# Worked Problems: A Nanobody Against an Antibiotic Biosynthesis Monooxygenase

The target is an antibiotic biosynthesis monooxygenase from an Acidimicrobiaceae bacterium.

Target sequence: MLIVAGTINVDPADVPLLRAAAALMMAATHQEPGNIEYVFSVSVADPGNVQIFEIWESADDLEKHFTLPHMATFQSTLKELTITGRALHRYEVASSEPM

Starting nanobody, the first reference: QVQLVESGGGLVQAGGSLRLSCAASGRTFLLNSVGWFRQAPGKERESVAAINLIAGKPHYADSVKGRFTISRDNSKNTVYLQMNSLKPEDTAVYYCAAGGGFYPLEEEEYDYWGQGTQVTVSS

Backbone model:
């Protein structure tokens, strides 16, 4: 089980375009068999700061995710954005329990 | 915006090994993929290896699969190409390329290019 988490920063003027594209991306990604979580969140205090949180069953599922048509569509939108920063990490999950 | 500098090229005997380095500087957060390309004299530039920086799985041309390994050290913004069992046919200028694409397919997907490093494999 893997977590991909962190932030992407965009010019705030691009957030409406990103929000529309991210909504479609999340809806399509939730249908992927190996996706457990896939969330983009916009900070209310910093509207150009977008939080990213993904949980995948396996590395193979994450890898397949990057080959799918909705990823190619999302990539086309990302190329139109003014990206000002990014910090992402990939985490190997040792254990997971409900609290 | 992004600068790429290759190093580690040189002259080596057939069957030998070299490790190429590609050091990235500038706005490296724009990068989602890194690829190695090569161009032999009188030939078109061809893809050798590539890696998606998020998923981490490498891709290789059939001609180098099993002999070359692409890897990365994110703490140094550096990608490596370990070249083992070198053949005279591997003689070329090797280029590092990087871009914002997620799936490293075509040289047109790469926005930033290094100046290249010469690899010469003698028989």
């Amino acid at each position: 089980m893997l977590i991909v988490a962190g932030t992407i920063n965009v010019d705030p003027a691009d957030v409406p375009l990103l929000r529309a594209a991210a909504a479609l991306m999340m809806a399509a990604t939730h249908q992927e068999p190996g996706n457990i979580e896939y969330v983009f969140s916009v900070s209310v205090a910093d509207p150009g700061n977008v939080q990213i949180f993904e949980i995948w069953e396996s590395a193979d599922d994450l890898e397949k995710h990057f080959t799918l048509p909705h990823m190619a569509t999302f990539q086309s939108t990302l190329k139109e954005l003014t990206i000002t920063g990014r910090a992402l990490h990939r985490y190997e999950v040792a254990s997971s329990e409900p609290m | 915006q992004v600068q790429l500098v290759e190093s580690g090229g040189g002259l080596v005997q057939a069957g030998g090994s070299l490790r190429l380095s590609c050091a990235a500087s500038g706005r490296t957060f724009l990068l989602n993929s890194v690829g190695w390309f090569r161009q032999a004299p009188g030939k078109e530039r061809e893809s050798v290896a590539a890696i998606n920086l998020i998923a981490g799985k490498p891709h290789y041309a059939d001609s180098v699969k099993g002999r070359f390994t692409i890897s990365r050290d994110n703490s140094k913004n550096t990608v490596y190409l370990q070249m083992n069992s070198l053949k005279p046919e591997d003689t070329a200028v090797y280029y590092c390329a990087a871009g914002g694409g997620f799936y490293p397919l075509e040289e047109e997907e790469y926005d930033y290019w290094g100046q290249g490093t010469q690899v010469t494999v003698s028989s």

Every structure and every binding outcome below was computed by a predictive model; none was measured in a laboratory. Residues are numbered sequentially along each chain.

## 1. K57T, G100D and Y103F

Problem. Three changes are made together in the binder. Lys57, in the second binding loop (CDR2), packs on the target's helix residue Glu63 and forms a salt bridge with it. Gly100, in the third loop (CDR3), only grazes the target's Gln75. Tyr103, also in CDR3, packs on the target's Thr67. Would you expect the trio to loosen this binder's hold on the target?

Solution. No, it is predicted to tighten it, by a plain margin, and all three changes carry forward. Thr57 replaces the salt bridge with a hydrogen bond to Glu63. Asp100 gains a salt bridge with the target's Lys79, and its backbone bonds to Gln75. Phe103 still packs on Thr67. The new pairing of opposite charges at Lys79 may help, but the three changes cannot be separated.

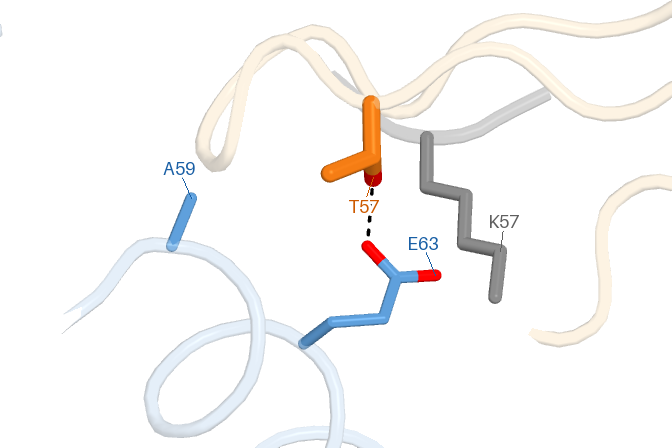
Close-up of K57T, with the old side chain in gray, the new one in orange, and the target's Ala59 and Glu63 in blue. The close-ups each come from a single predicted structure, whose polar contacts are dashed; the discussion ignores those that don't recur across predictions.

## 2. L31Y, L53I and F103Y

Problem. In the reference, the backbone of Leu31 (CDR1, the first loop) hydrogen-bonds to the target's Arg86, and the backbone of Leu53 (CDR2) does the same with Arg90. Phe103 packs on Thr67. What do these three changes do to the strength of the complex?

Solution. They are predicted to weaken it greatly, so the reference stands. The model finds no placement it can trust, which leaves no new contacts to read. Tyr31 is bulkier than leucine and may fit poorly beside Arg86, but that is a guess, and the blame cannot be divided.

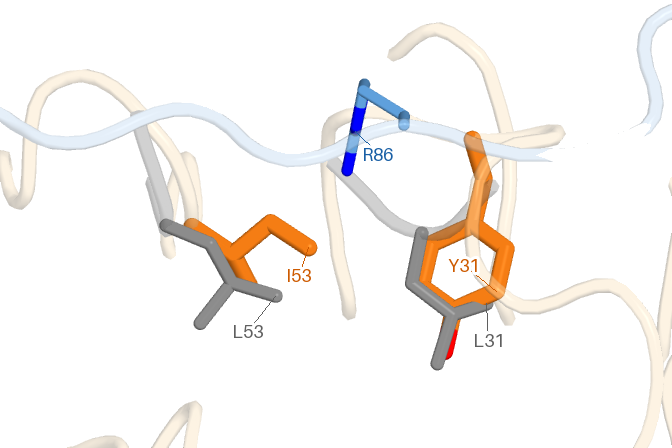
Close-up of L31Y and L53I, with the target's Arg86.

## 3. F29I and I54L

Problem. Phe29 (CDR1) packs on the target's strand residues Thr84, Gly85 and Arg86, and its backbone hydrogen-bonds to Arg86. Ile54 (CDR2) packs on the target's Phe66, while its backbone bonds to Arg90. Assume both changes were introduced. Is binding to the target predicted to drop?

Solution. Yes, it is predicted to drop a long way, and neither change is kept. The predicted complex is too uncertain to show what Ile29 and Leu54 touch. Isoleucine lacks phenylalanine's broad aromatic ring, so it may cover the strand less well, though the share owed to I54L is unknown.

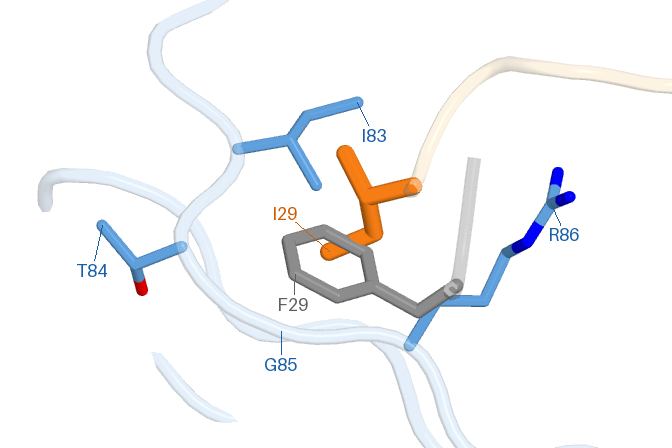
Close-up of F29I, with the target's Ile83, Thr84, Gly85 and Arg86.

## 4. E109K

Problem. Glu109 sits in CDR3, the last of four consecutive glutamates, and has no steady contact with the target. Would you expect a lysine here to loosen this binder's hold?

Solution. No, it is predicted to tighten it by a large margin, and Lys109 joins the reference. The new side chain has no steady target contact either. Elsewhere, Asn32 now packs on Phe66, Ile54 on Val4 and Asp100 on Gln75, while Asn52 gives up its hydrogen bond to Glu63 and its packing there and on Phe66. These shifts do not clearly explain so large a gain. One possibility is that a positive charge eases repulsion within the run of glutamates.

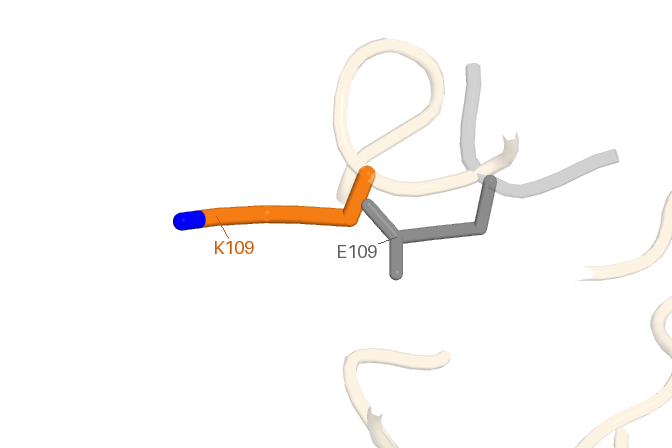
Close-up of E109K; no target residue lies close enough to be drawn.

## 5. N52D

Problem. Asn52, in CDR2, now makes only slight contact with the target's Glu63 and Phe66. What does N52D do to the strength of the complex?

Solution. It is predicted to weaken it severely, and Asn52 stays. The model offers no dependable arrangement for the variant. The change is made alone and nearly preserves size, so charge is the likely culprit: aspartate would bring a negative charge close to the negative Glu63.

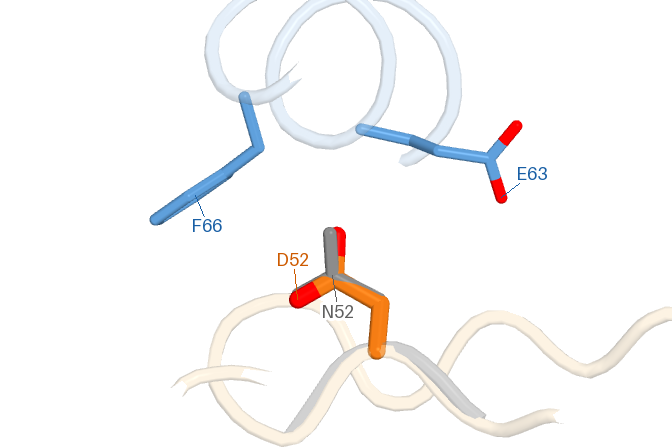
Close-up of N52D, the variant laid onto the earlier design's pose, with the target's Glu63 and Phe66.

## 6. D100G

Problem. Asp100, in CDR3, packs on the target's Gln75 and holds a salt bridge with Lys79. Assume D100G were introduced, removing the whole side chain. Is binding to the target predicted to drop?

Solution. No, it is predicted to stay about level, and the reference keeps Asp100. Gly100 comes only marginally near Phe66 and Gln75. The side chain of Arg27 moves its hydrogen bond from the backbone of Ile83 to that of Leu81, and Phe29 loses its packing on Thr84 and Gly85. The salt bridge therefore seems to add little in this setting.

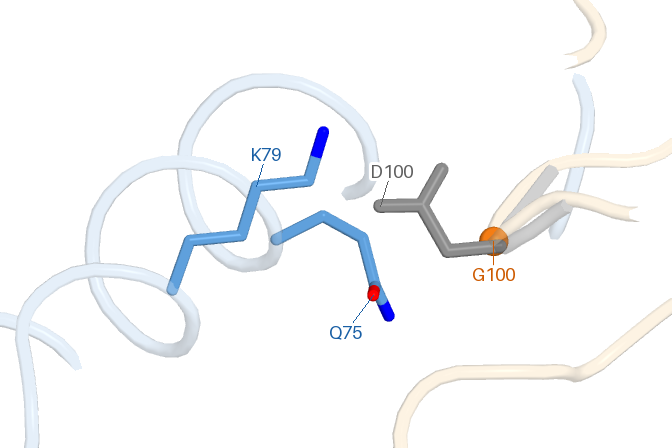
Close-up of D100G, with the target's Gln75 and Lys79.

## 7. L31M, I54P and F102D

Problem. The backbone of Leu31 bonds to Arg86. Ile54 packs on Val4 and Phe66, with its backbone bonded to Arg90. Phe102, in CDR3, packs on Glu63 and shares a backbone-to-backbone hydrogen bond with Phe66. Would you expect the three changes to loosen this binder's hold?

Solution. Yes, they are predicted to loosen it drastically, and none is adopted. No trustworthy interface emerges, so the new contacts are unknown. Asp102 would put a negative charge near Glu63, a plausible source of trouble, but its two companions may matter as much.

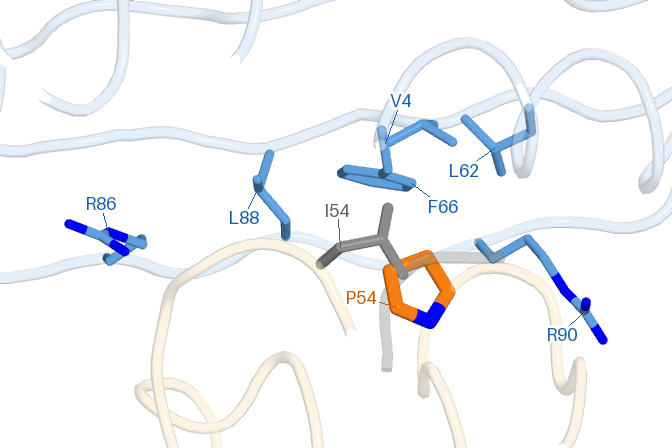
Close-up of I54P, with the target's Val4, Leu62, Phe66, Arg86, Leu88 and Arg90.

## 8. F29I, N32T and I54L

Problem. Two changes from step 3 return, now joined by N32T in CDR1. Phe29 packs on Ile83 through Arg86 and bonds to Arg86 through its backbone. Asn32 packs on Phe66 and hydrogen-bonds to Arg86. Ile54 packs on Val4 and Phe66, its backbone bonded to Arg90. What does the set do to the strength of the complex?

Solution. It is predicted to weaken it, by a plain margin, so the reference is unchanged. Ile29 loses Thr84 but keeps the rest. Thr32 still packs on Phe66 but no longer bonds to Arg86. Leu54 loses Val4. Leu31 also drops its backbone bond to Arg86, and Asp111 its salt bridge with Lys79, although Leu30 gains packing on Leu78 and Lys79. Weaker engagement of Arg86 may be part of the cost, but the changes are not isolated.

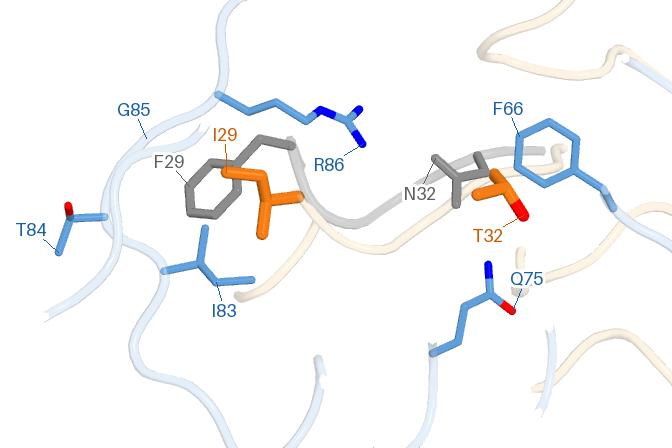
Close-up of F29I and N32T, with the target's Phe66, Gln75, Ile83, Thr84, Gly85 and Arg86.

## 9. I54Q and F102Y

Problem. Ile54 packs on Val4 and Phe66 and bonds to Arg90 through its backbone. Phe102 packs on Glu63 and pairs with Phe66, backbone to backbone. Assume both changes were introduced. Is binding to the target predicted to drop?

Solution. Yes, it is predicted to drop heavily, and both changes are discarded. The modelled pose is not reliable enough to describe. Glutamine is polar where isoleucine met greasy neighbors, which may hurt, but F102Y could also contribute.

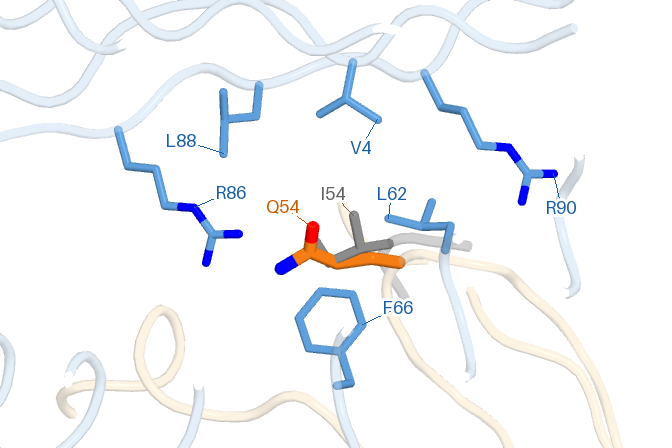
Close-up of I54Q, with the target's Val4, Leu62, Phe66, Arg86, Leu88 and Arg90.

## 10. T57R and F102Y

Problem. Thr57 packs on the target's Ala59 and hydrogen-bonds to Glu63. Phe102 has the contacts described in step 9. Would you expect this pair of changes to loosen the binder's hold?

Solution. Yes, the prediction is a much looser hold, and the reference remains. Arg57 packs on Ala59 and Glu63 and forms a salt bridge with Asp60. Tyr102 still packs on Glu63 but loses its backbone pairing with Phe66; the backbone of Asp100 gains a bond to Gln75. The added salt bridge evidently does not compensate. The lost pairing may matter, though the contacts cannot settle which change does the harm.

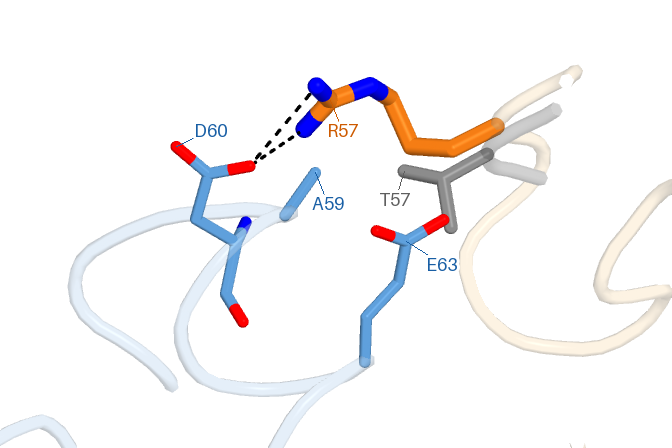
Close-up of T57R, with the target's Ala59, Asp60 and Glu63.

## 11. I54F and D100N

Problem. Ile54 packs on Val4 and Phe66, with its backbone bonded to Arg90. Asp100 packs on Gln75 and has its salt bridge with Lys79. What do these two changes do to the strength of the complex?

Solution. They are predicted to weaken it greatly, and neither is carried forward. Phe54 packs on Leu62, Phe66 and Leu88 and keeps the bond to Arg90, but loses Val4. Asn100 keeps Gln75 and loses the salt bridge. His59 gains contact with Glu63, while Arg27 loses its bond to Ile83 and Phe29 its packing on Thr84 and Gly85. Since step 6 lost the same salt bridge at no predicted cost, the larger Phe54 is the likelier problem.

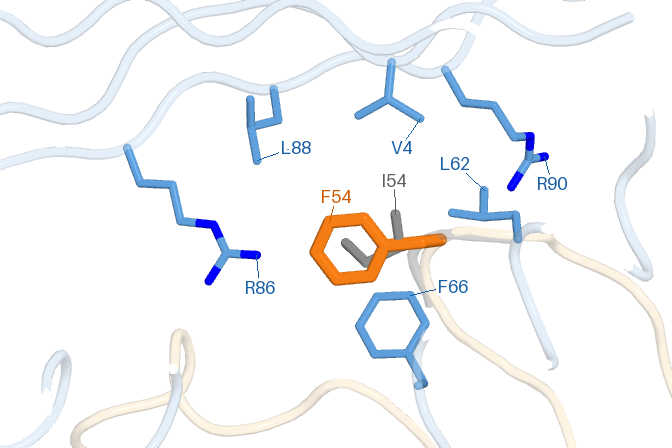
Close-up of I54F, with the target's Val4, Leu62, Phe66, Arg86, Leu88 and Arg90.

## 12. R27Y and G101L

Problem. The side chain of Arg27, in CDR1, hydrogen-bonds to the backbone of the target's Ile83. Gly101, in CDR3, has only a faint contact with Phe66. Assume both changes were introduced. Is binding to the target predicted to drop?

Solution. No, it is predicted to rise, by a plain margin, and both changes enter the reference. Tyr27 keeps the bond to Ile83's backbone and also packs on that residue. Leu101 packs on Met71 and Ala72, and Leu30 now reaches Leu78 and Lys79. Extra nonpolar contact is a reasonable explanation, shared between the two changes.

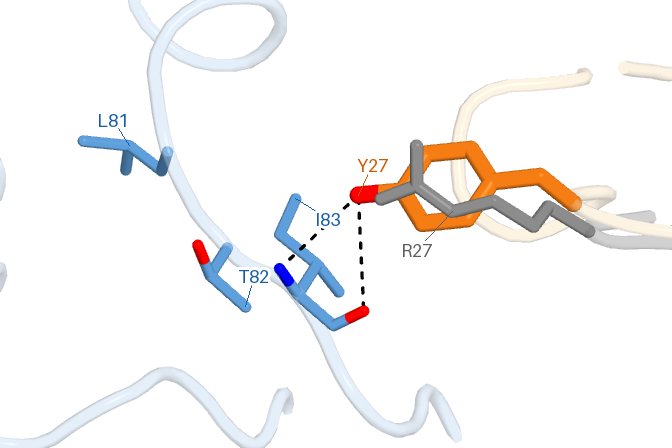
Close-up of R27Y, with the target's Leu81, Thr82 and Ile83.

## 13. A55E

Problem. Ala55, a small residue in CDR2, packs on the target's Leu62 and Glu63. Would you expect A55E to loosen this binder's hold?

Solution. Yes, it is predicted to loosen it severely, and Ala55 stays. The model cannot place the variant with any assurance. Glutamate is both larger than alanine and negatively charged, a likely poor match for Glu63.

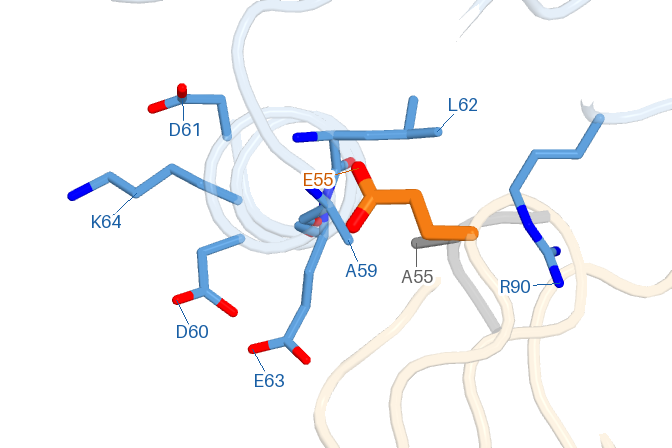
Close-up of A55E, the variant laid onto the earlier design's pose, with the target's Ala59, Asp60, Asp61, Leu62, Glu63, Lys64 and Arg90.

## 14. N32R

Problem. Asn32 packs on Phe66 and hydrogen-bonds to Arg86. What does N32R do to the strength of the complex?

Solution. It is predicted to weaken it by a large margin, so the reference holds. Arg32 still packs on Phe66 but now sits near Arg86 with the same positive charge. Tyr27 loses its bond to Ile83's backbone, and Phe29 its packing on Thr84 and Gly85. Repulsion between the two arginines is the probable reason.

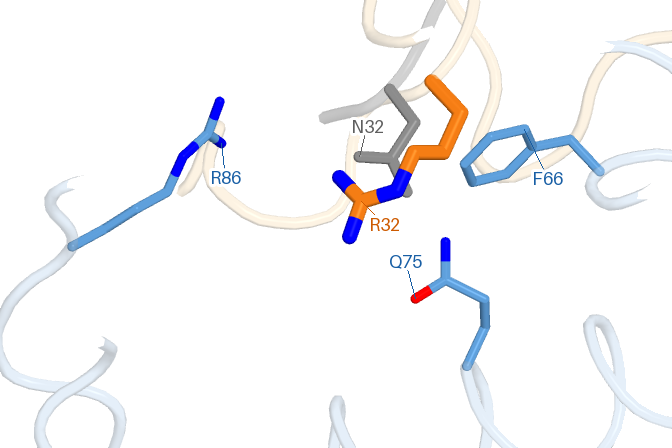
Close-up of N32R, with the target's Phe66, Gln75 and Arg86.

## 15. F29K and L101I

Problem. Phe29 packs on Ile83, Thr84, Gly85 and Arg86, with a backbone bond to Arg86. Leu101 packs on Met71 and Ala72. Assume both changes were introduced. Is binding to the target predicted to drop?

Solution. Yes, a plain drop is predicted, and both changes are left out. Lys29 keeps the backbone bond but no longer packs on Arg86. Ile101 keeps Ala72 and loses Met71. Lysine's positive charge probably suits the neighborhood of Arg86 less well than an aromatic ring, but L101I may share the cost.

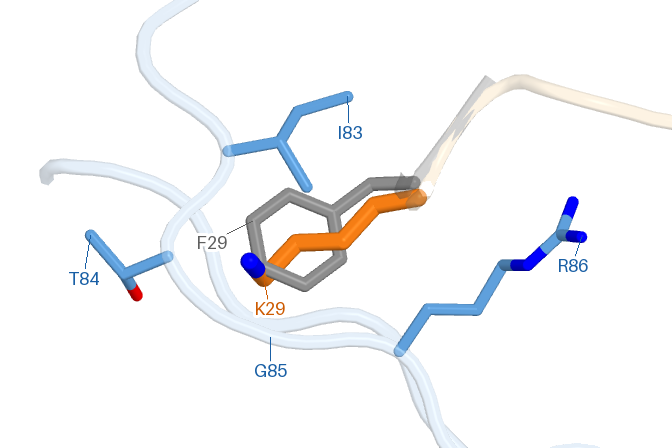
Close-up of F29K, with the target's Ile83, Thr84, Gly85 and Arg86.

## 16. Y27R and I54L

Problem. Tyr27 packs on Ile83 and bonds to its backbone. Ile54 packs on Val4, Leu62 and Phe66, its backbone bonded to Arg90. Would you expect these changes to loosen the binder's hold?

Solution. Yes, they are predicted to loosen it greatly, and the reference is kept. Arg27 bonds to the backbone of Leu81 instead. Leu54 keeps Phe66 and Arg90 but loses Val4 and Leu62. Phe29 gives up Thr84 and Gly85, and Leu30 gives up Leu78. Lost nonpolar packing is a fair inference, with the two changes unseparated.

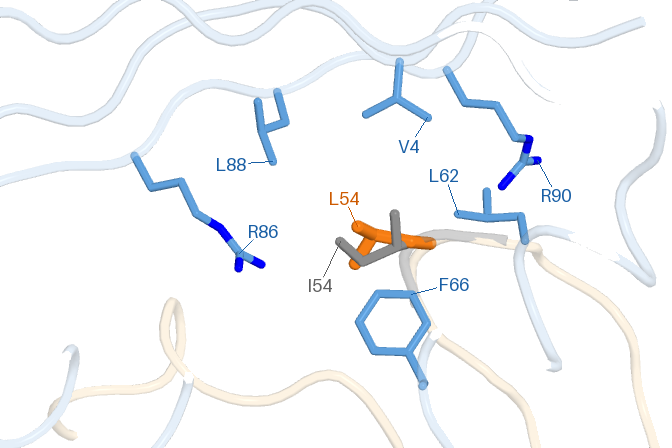
Close-up of I54L, with the target's Val4, Leu62, Phe66, Arg86, Leu88 and Arg90.

## The best design

The best design overall is the reference set in step 12. It carries R27Y, K57T, G100D, G101L, Y103F and E109K, and is predicted to bind far better than the starting nanobody.

Final sequence: QVQLVESGGGLVQAGGSLRLSCAASGYTFLLNSVGWFRQAPGKERESVAAINLIAGTPHYADSVKGRFTISRDNSKNTVYLQMNSLKPEDTAVYYCAAGDLFFPLEEEKYDYWGQGTQVTVSS

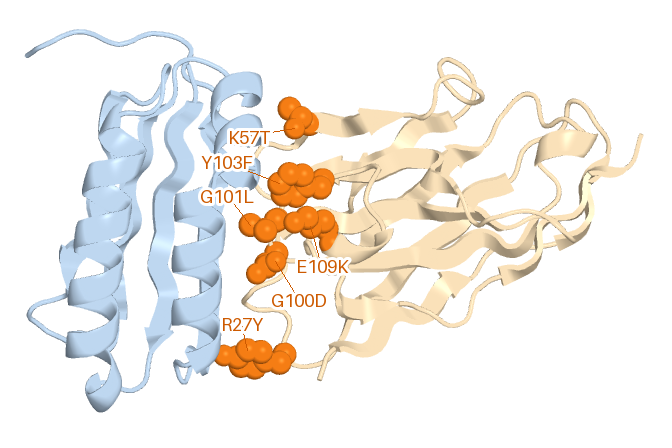
The whole final complex, with the target in pale blue, the binder in pale orange, and the side chains that differ from the start shown as orange spheres.

## What this target wants from a binder

The predictions favor a CDR1 that lies along the target's strand residues Ile83 to Arg86. Position 29 favors phenylalanine; isoleucine and lysine fare worse there, always alongside other changes. Tyrosine looks good at 27, though it arrived with Leu101. Position 32 favors a small, polar, uncharged asparagine that can bond to Arg86, and arginine alone is heavily penalized.

In CDR2, Ile54 fills a nonpolar site formed by Val4, Leu62 and Phe66. Leucine, glutamine, proline and phalanine all appear in losing combinations, so shape seems to matter as well as greasiness. Around Glu63, avoid new negative charge: N52D and A55E each fail alone in the predictions. Threonine serves well at 57, and arginine's extra salt bridge did not rescue its combination.

In CDR3, keep Phe102, since both tyrosine and aspartate appear only in poor combinations, and favor nonpolar Leu101 against Met71 and Ala72. The salt bridge from Asp100 to Lys79 appears dispensable. Finally, look beyond direct contacts: E109K, made alone, brings a large predicted gain without steadily touching the target.